Scientist: The target is a predicted HD superfamily hydrolase from Methanopyri: MESKHLRFLRVLEEVVSDLPERVLRRLCRLHDIRGHRGDTRLEHSLKVAYLCWRLSGKFRVDGKIALESGLLHDIGYGIPRCPLCKLDPGGHCGICHWRTGSELLEEVNVDPAVVRAVRRHMFPYGPPPRTPLDWCVWTSDKLESVLSFLGFRVLPDPVLKRAVSAIYTLS

The starting nanobody, numbered sequentially along its chain, is: EVQLVESGGGVVQPGGSLRLSCVASRIISDEWLMAWYRQTPGNQRDWLATIQSDGNRMYADSVKGRFTVSRDNAKNTVYLQMNSLRPEDTALYYCRDLLNNYWGQGTLVTVSS

Predicted structure:
């Protein structure tokens, strides 16, 4: 019986293989941005992608699109288009990245359902969730934050490292 | 526990070449992902190149064709070969273990006109 972690890694590789190169380069740049509790923004995004995939059945959404939406939810971090980020780059990306991220993904023609989920993942700092996919992403992001605060690891380190490697397999 | 030590920095004339080395002090894993960055005063670290254990290599557009990343597994060392150096390549160069999030202390490269 294949483990849930091996299945996650296989679906992740499928999602990554279909992403535009510009998006994959942005995912790699998220690894340069520190998040909370020792994670980079890429590591956080991978944990949220895993939770979205695991919860996709409960929300009655496709697992692959749920994984993709979680993976991309923070793609807007570090984009210098937000006036607040120019004034306080470390603190204000946390408020505006839902807008800059959704705009980037829309520009490169990522699936509109994914774009909307990314735009709506920061309620109440941005628009509220409306679809089951939106709620799956929002809930998974909150859940990851709670689990991290409590000291639980969403992904074992070996799985997380393999997931990071999968992002960097772009030629 | 794991330390990355860069070396090979120095002063070089424009058009010259340098080879940087990054030695890991203890850890060998068959799965690794290493990168080179550089930093100029007042700026954030810029990614330059990545090399993965499967042989995959990536380069930033600013250095593509001039810089080459490689690894000697027997010596646990990653190299950055820098050719056709320009004054704007003057920076503090770092290596990083992307899987374990370790940074080296940096090696200075100065390209003087």
């Amino acid at each position: 019986m294949e483990s849930k972690h091996l299945r996650f890694l296989r679906v992740l590789e499928e999602v990554v293989s279909d992403l535009p190169e510009r998006v994959l380069r942005r995912l790699c740049r998220l690894h340069d941005i520190r998040g909370h509790r020792g994670d980079t923004r890429l590591e956080h995004s991978l944990k949220v992608a895993y939770l979205c995939w695991r919860l996709s059945g409960k929300f009655r959404v496709d697992g692959k699109i749920a994984l993709e939406s979680g993976l991309l939810h923070d793609i807007g971090y570090g984009i210098p288009r937000c006036p607040l980020c120019k004034l306080d780059p470390g603190g204000h990306c946390g408020i505006c990245h839902w807008r800059t991220g959704s705009e980037l993904l829309e520009e490169v023609n990522v699936d509109p359902a994914v774009v909307r989920a990314v735009r709506r993942h920061m309620f109440p700092y941005g628009p509220p969730p409306r679809t089951p996919l939106d709620w799956c992403v929002w809930t998974s992001d909150k859940l990851e934050s709670v689990l991290s605060f409590l000291g639980f690891r969403v992904l074992p380190d070996p799985v997380l490292k393999r997931a990071v490697s999968a992002i960097y397999t772009l030629s | 526990e794991v330390q990355l030590v860069e070396s090979g920095g120095g002063v070089v004339q424009p058009g010259g070449s340098l080879r940087l080395s990054c030695v890991a002090s203890r850890i060998i894993s068959d799965e690794w992902l290493m990168a080179w960055y550089r930093q100029t005063p007042g700026n954030q670290r810029d990614w330059l190149a990545t090399i993965q254990s499967d042989g995959n290599r990536m380069y930033a557009d600013s250095v593509k064709g001039r810089f080459t990343v490689s690894r000697d597994n027997a010596k646990n060392t990653v190299y950055l070969q820098m050719n056709s150096l320009r004054p704007e390549d003057t920076a503090l160069y770092y290596c990083r273990d992307l899987l374990n999030n370790y940074w080296g202390q940096g090696t200075l490269v100065t390209v003087s006109s």

Every structure and outcome here is computed rather than measured.

What does the binder mutation E31L in CDR1 do?

Colleague: Predicted affinity falls sharply. The glutamate only grazes target R162, and with leucine the nanobody has no reliable placement. That marginal contact doesn't explain so large a loss. The starting design remains the running best.

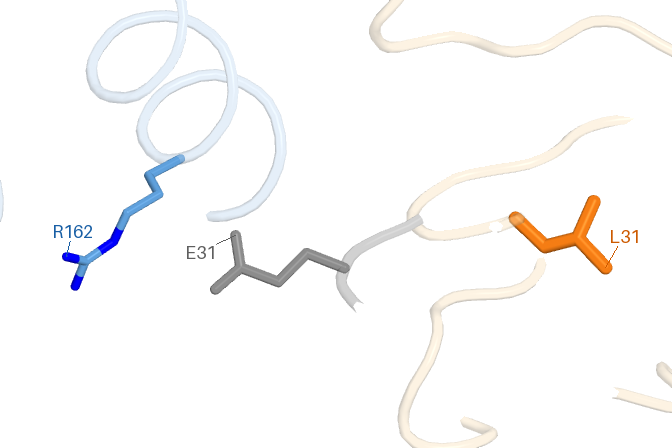
E31L is laid onto the starting pose near target R162, with the old side chain gray, the new one orange and the target blue. Throughout, dashed lines are the polar contacts of just the one model drawn; a bond that most other predictions lack is treated as absent in the text.

Scientist: What about N101H in CDR3?

Colleague: Predicted affinity rises, making this the running best. Asparagine and histidine both hydrogen-bond to target E43. The larger ring may meet that carboxylate more favorably, though the contacts show no difference.

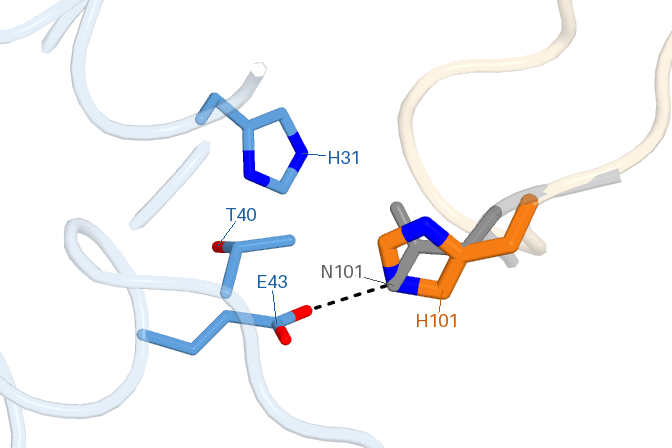
N101H is shown with target H31, T40 and E43.

Scientist: And L33M+N56S+N100F, spanning all three CDRs?

Colleague: Predicted affinity is far lower. In the running best, binder L33 rests against target Y168, N56 against target T169, and N100 hydrogen-bonds to target K161. The mutant has no dependable pose. Phenylalanine's side chain cannot make that hydrogen bond, but any of the three mutations could be responsible.

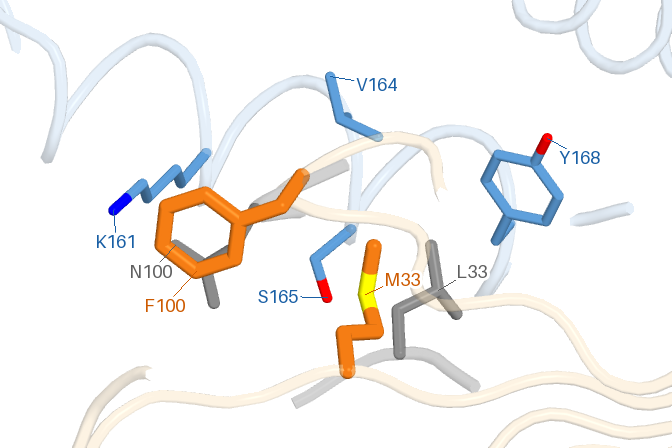
L33M and N100F appear with target K161, V164, S165 and Y168.

Scientist: How does W32E in CDR1 fare?

Colleague: Predicted affinity falls steeply. Neither residue keeps a consistent contact with the target, so the interface offers no explanation. Perhaps the tryptophan supports the loop's shape.

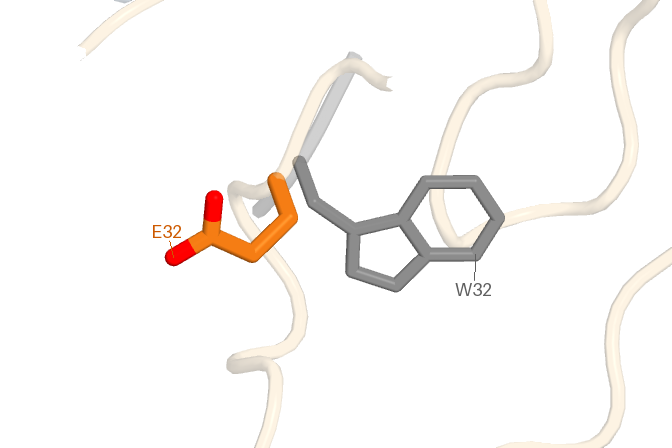
W32E is shown with no target residue near enough to draw.

Scientist: What happens with Q52N+D54N+N56K in CDR2?

Colleague: Predicted affinity is much higher, and all three join the running best. Binder Q52 lies against target S165 and hydrogen-bonds to its backbone, whereas the shorter N52 just brushes target Y168 and T169. Position 56 goes from packing against target T169 to skimming T169 and S171, and position 54 has no stable contact either way.

Elsewhere, binder M58 shifts from target L170 to S171, and binder D61 gains a salt bridge with target R25. The loop, now more positive, may seat differently, but no single mutation can take the credit.

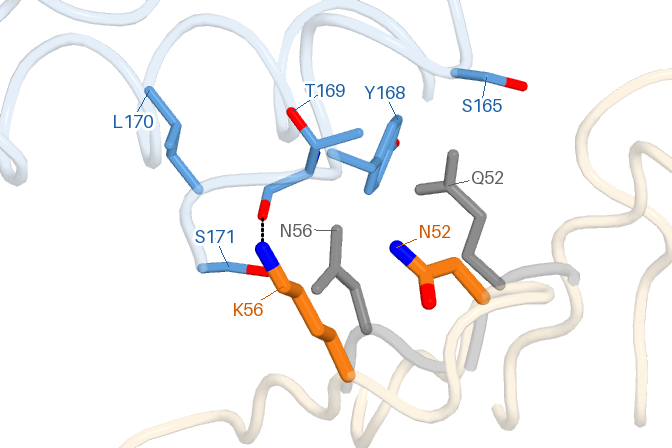
N56K and Q52N appear with target S165, Y168, T169, L170 and S171.

Scientist: And N100T in CDR3?

Colleague: Predicted affinity falls. The asparagine's hydrogen bond to target K161 gives way to a glancing contact, probably because threonine's hydroxyl has less reach. Binder N52 gains a hydrogen bond to the backbone of target Y168, evidently without making up the loss.

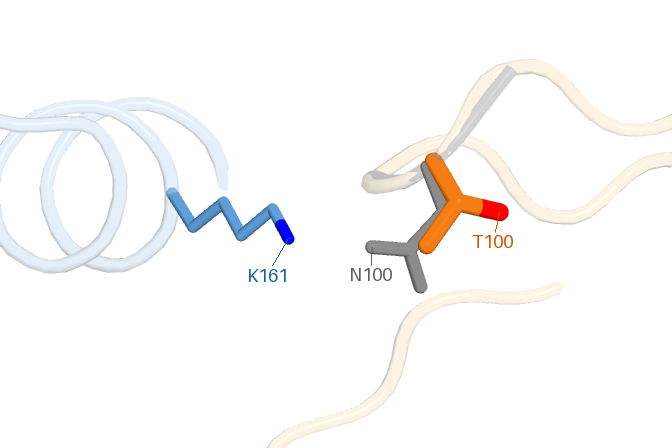
N100T is shown beside target K161.

Scientist: What does reverting with K56N in CDR2 do?

Colleague: It lowers predicted affinity, so the lysine stays. Asparagine packs against target T169 again, and binder N52 and R57 gain hydrogen bonds to the target backbone. This shows that lysine helps in this background, although the contacts don't reveal why. Its charge might suit the nearby end of the target chain.

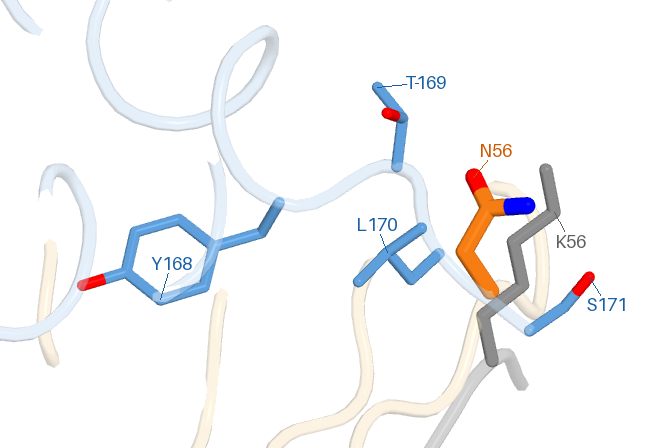
K56N appears with target Y168, T169, L170 and S171.

Scientist: How about L98Y in CDR3?

Colleague: Predicted affinity is much lower. Both residues pack against target H31 and Y168 and hydrogen-bond to that histidine through their backbone. Since the partners are unchanged, my inference is that the bulkier, more polar tyrosine fits less comfortably against the two rings.

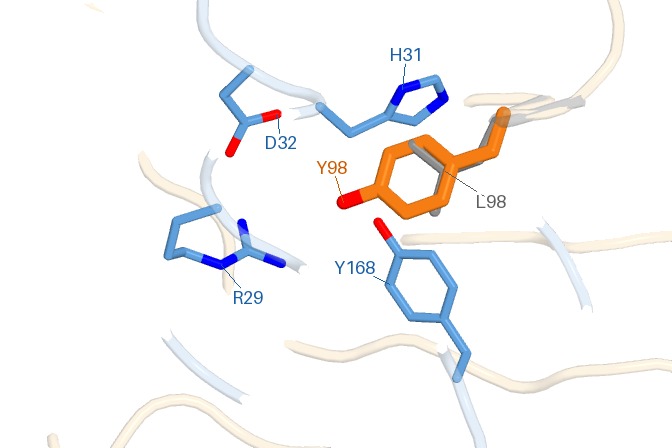
L98Y is shown with target R29, H31, D32 and Y168.

Scientist: And L98T at the same position?

Colleague: Predicted affinity falls, though less severely. Threonine keeps the backbone hydrogen bond and the packing with target H31 but loses target Y168. Leucine seems sized to reach both without crowding.

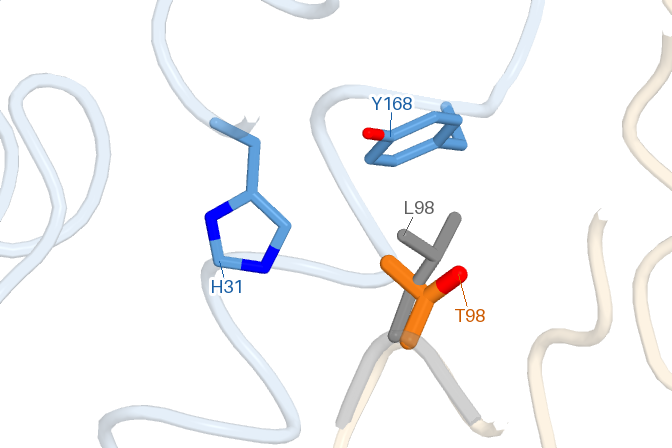
L98T appears beside target H31 and Y168.

Scientist: What comes of E31W+N52T+H101D, one in each CDR?

Colleague: Predicted affinity is about the same, so the running best stands. Binder E31 now hydrogen-bonds to target S165, and tryptophan loses that without finding a lasting partner. Binder T52 packs against target Y168, while D101 trades the hydrogen bond to target E43 for a salt bridge with target R34. Binder D61 loses its salt bridge. Gains and losses may cancel.

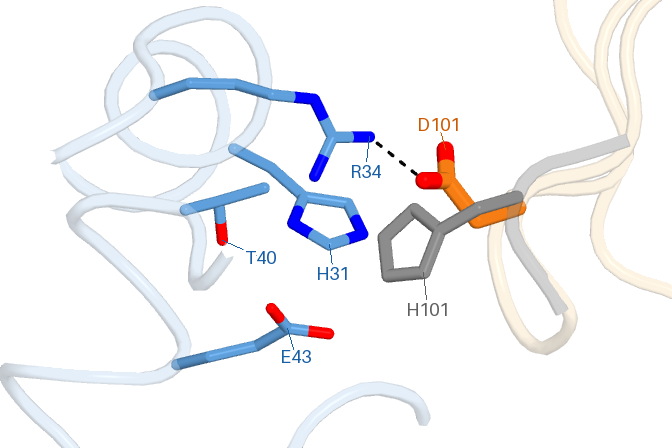
H101D is shown with target H31, R34, T40 and E43.

Scientist: And L33N+T50I+L99N, also across the CDRs?

Colleague: Predicted affinity drops a long way. Binder L33 and T50 normally lie against target Y168, and L99 against target K161 and V164, but this mutant cannot be placed with any certainty. Swapping two leucines for polar amides plausibly removes hydrophobic packing, though T50I could contribute too.

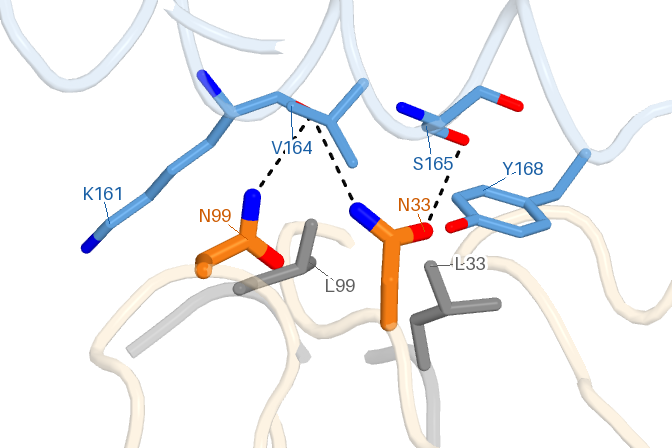
L99N and L33N appear with target K161, V164, S165 and Y168.

Scientist: What does E31I in CDR1 give?

Colleague: Essentially unchanged predicted affinity, and it isn't kept. Isoleucine gives up the hydrogen bond to target S165 and leans on target R162 instead, apparently an even exchange.

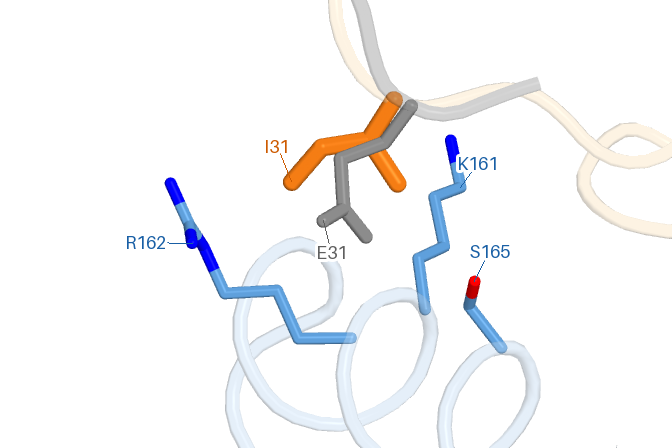
E31I is shown with target K161, R162 and S165.

Scientist: How about E31D+R96L+L99E, in CDR1 and CDR3?

Colleague: Predicted affinity falls heavily, and no trustworthy pose emerges. R96L removes the charge that pairs with target D32, L99E puts a carboxylate where leucine meets target K161 and V164, and E31D shortens the side chain bonded to target S165. Each could hurt, and their effects can't be separated.

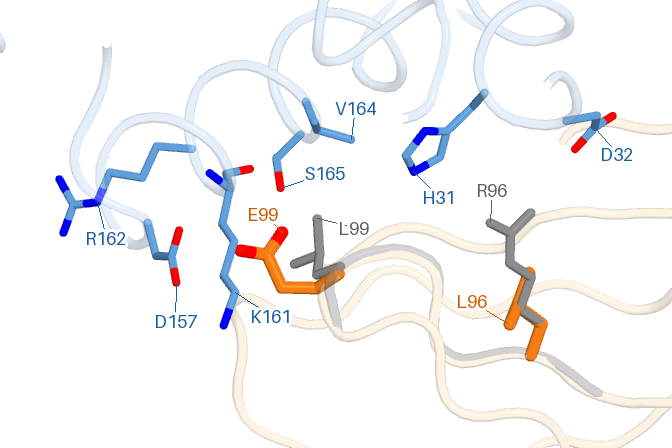
L99E and R96L are laid onto the earlier design's pose, near target residues including D32, K161 and V164.

Scientist: What does E31L do on the present running best?

Colleague: Predicted affinity rises, and this mutant becomes the running best. Leucine replaces the hydrogen bond to target S165 with packing against both R162 and S165, whereas isoleucine reaches only the arginine. The same mutation is very damaging in the starting design, so its value depends on context. The intervening CDR2 and CDR3 mutations may position or steady the binder enough for this packing to pay off.

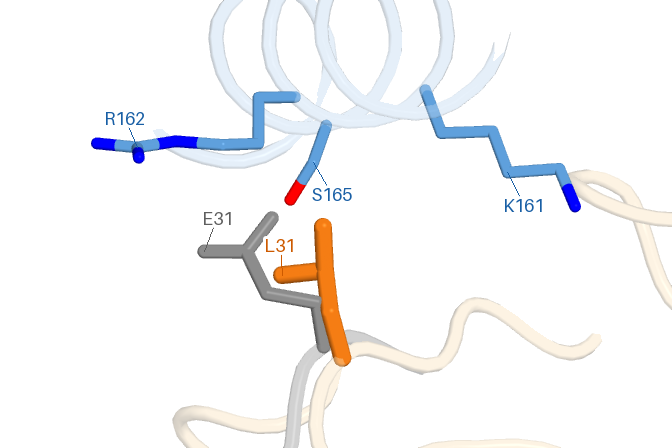
E31L appears with target K161, R162 and S165.

Scientist: And L98Y in this background?

Colleague: Predicted affinity is again far lower. Tyrosine retains leucine's contacts with target H31 and Y168, while binder N52 switches its hydrogen bond from target T169 to the backbone of Y168. A loss in both backgrounds supports the idea of a poor local fit.

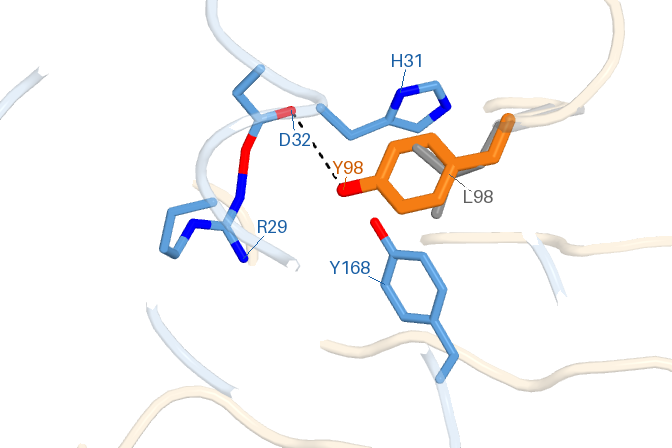
L98Y is shown among target R29, H31, D32 and Y168.

Scientist: What about L31I+T50S+L99I, across the three CDRs?

Colleague: Predicted affinity is lower. Binder I31 loses leucine's packing against target R162 and S165, while S50 still meets target Y168 and I99 still meets target K161 and V164. Binder N52 and N100 lose their hydrogen bonds to target T169 and K161. Even conservative swaps seem able to disturb neighbors, though none is isolated here.

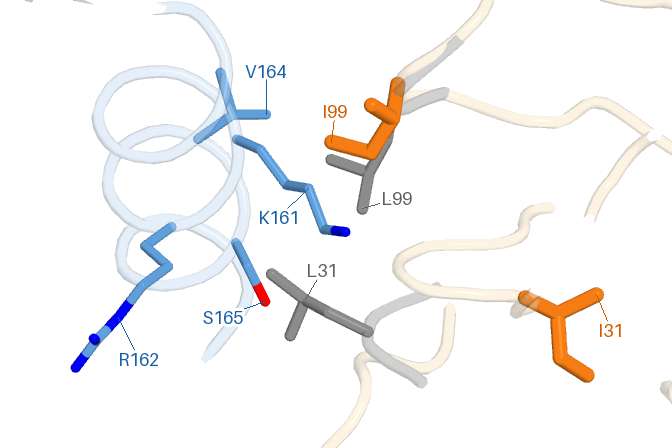
L99I and L31I appear with target K161, R162, V164 and S165.

Scientist: Which design is best overall?

Colleague: The one carrying E31L+Q52N+D54N+N56K+N101H, with a confidently modelled interface and far higher predicted affinity than the start: EVQLVESGGGVVQPGGSLRLSCVASRIISDLWLMAWYRQTPGNQRDWLATINSNGKRMYADSVKGRFTVSRDNAKNTVYLQMNSLRPEDTALYYCRDLLNHYWGQGTLVTVSS

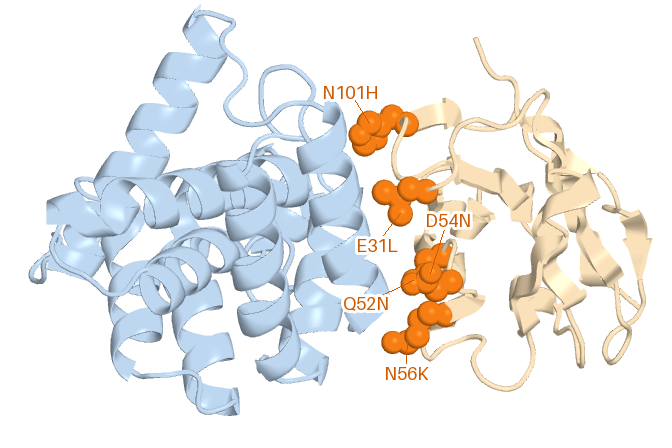
The final complex shows the target in pale blue and the binder in pale orange, with side chains that differ from the start as orange spheres.

Scientist: So what does this target want from a binder?

Colleague: The predictions favor leucine-sized hydrophobic side chains against its helices: binder L98 on target H31 and Y168, and L31 on target R162 and S165 once the other mutations are present. Binder L33 on target Y168 and L99 on target K161 and V164 fit that pattern, though they are only changed in combinations.

Around that packing, they favor polar partners: binder N100 for target K161, H101 for target E43, and K56 for the target backbone at T169 and S171. The final model also pairs binder R96 and Y37 with target D32, and N52 with target T169.

They argue against tyrosine or threonine at binder position 98, threonine at 100 and, more tentatively, polar residues at 33 and 99 or losing the charge at 96. They also disfavor glutamate in place of binder W32, even though that tryptophan has no steady partner on the target.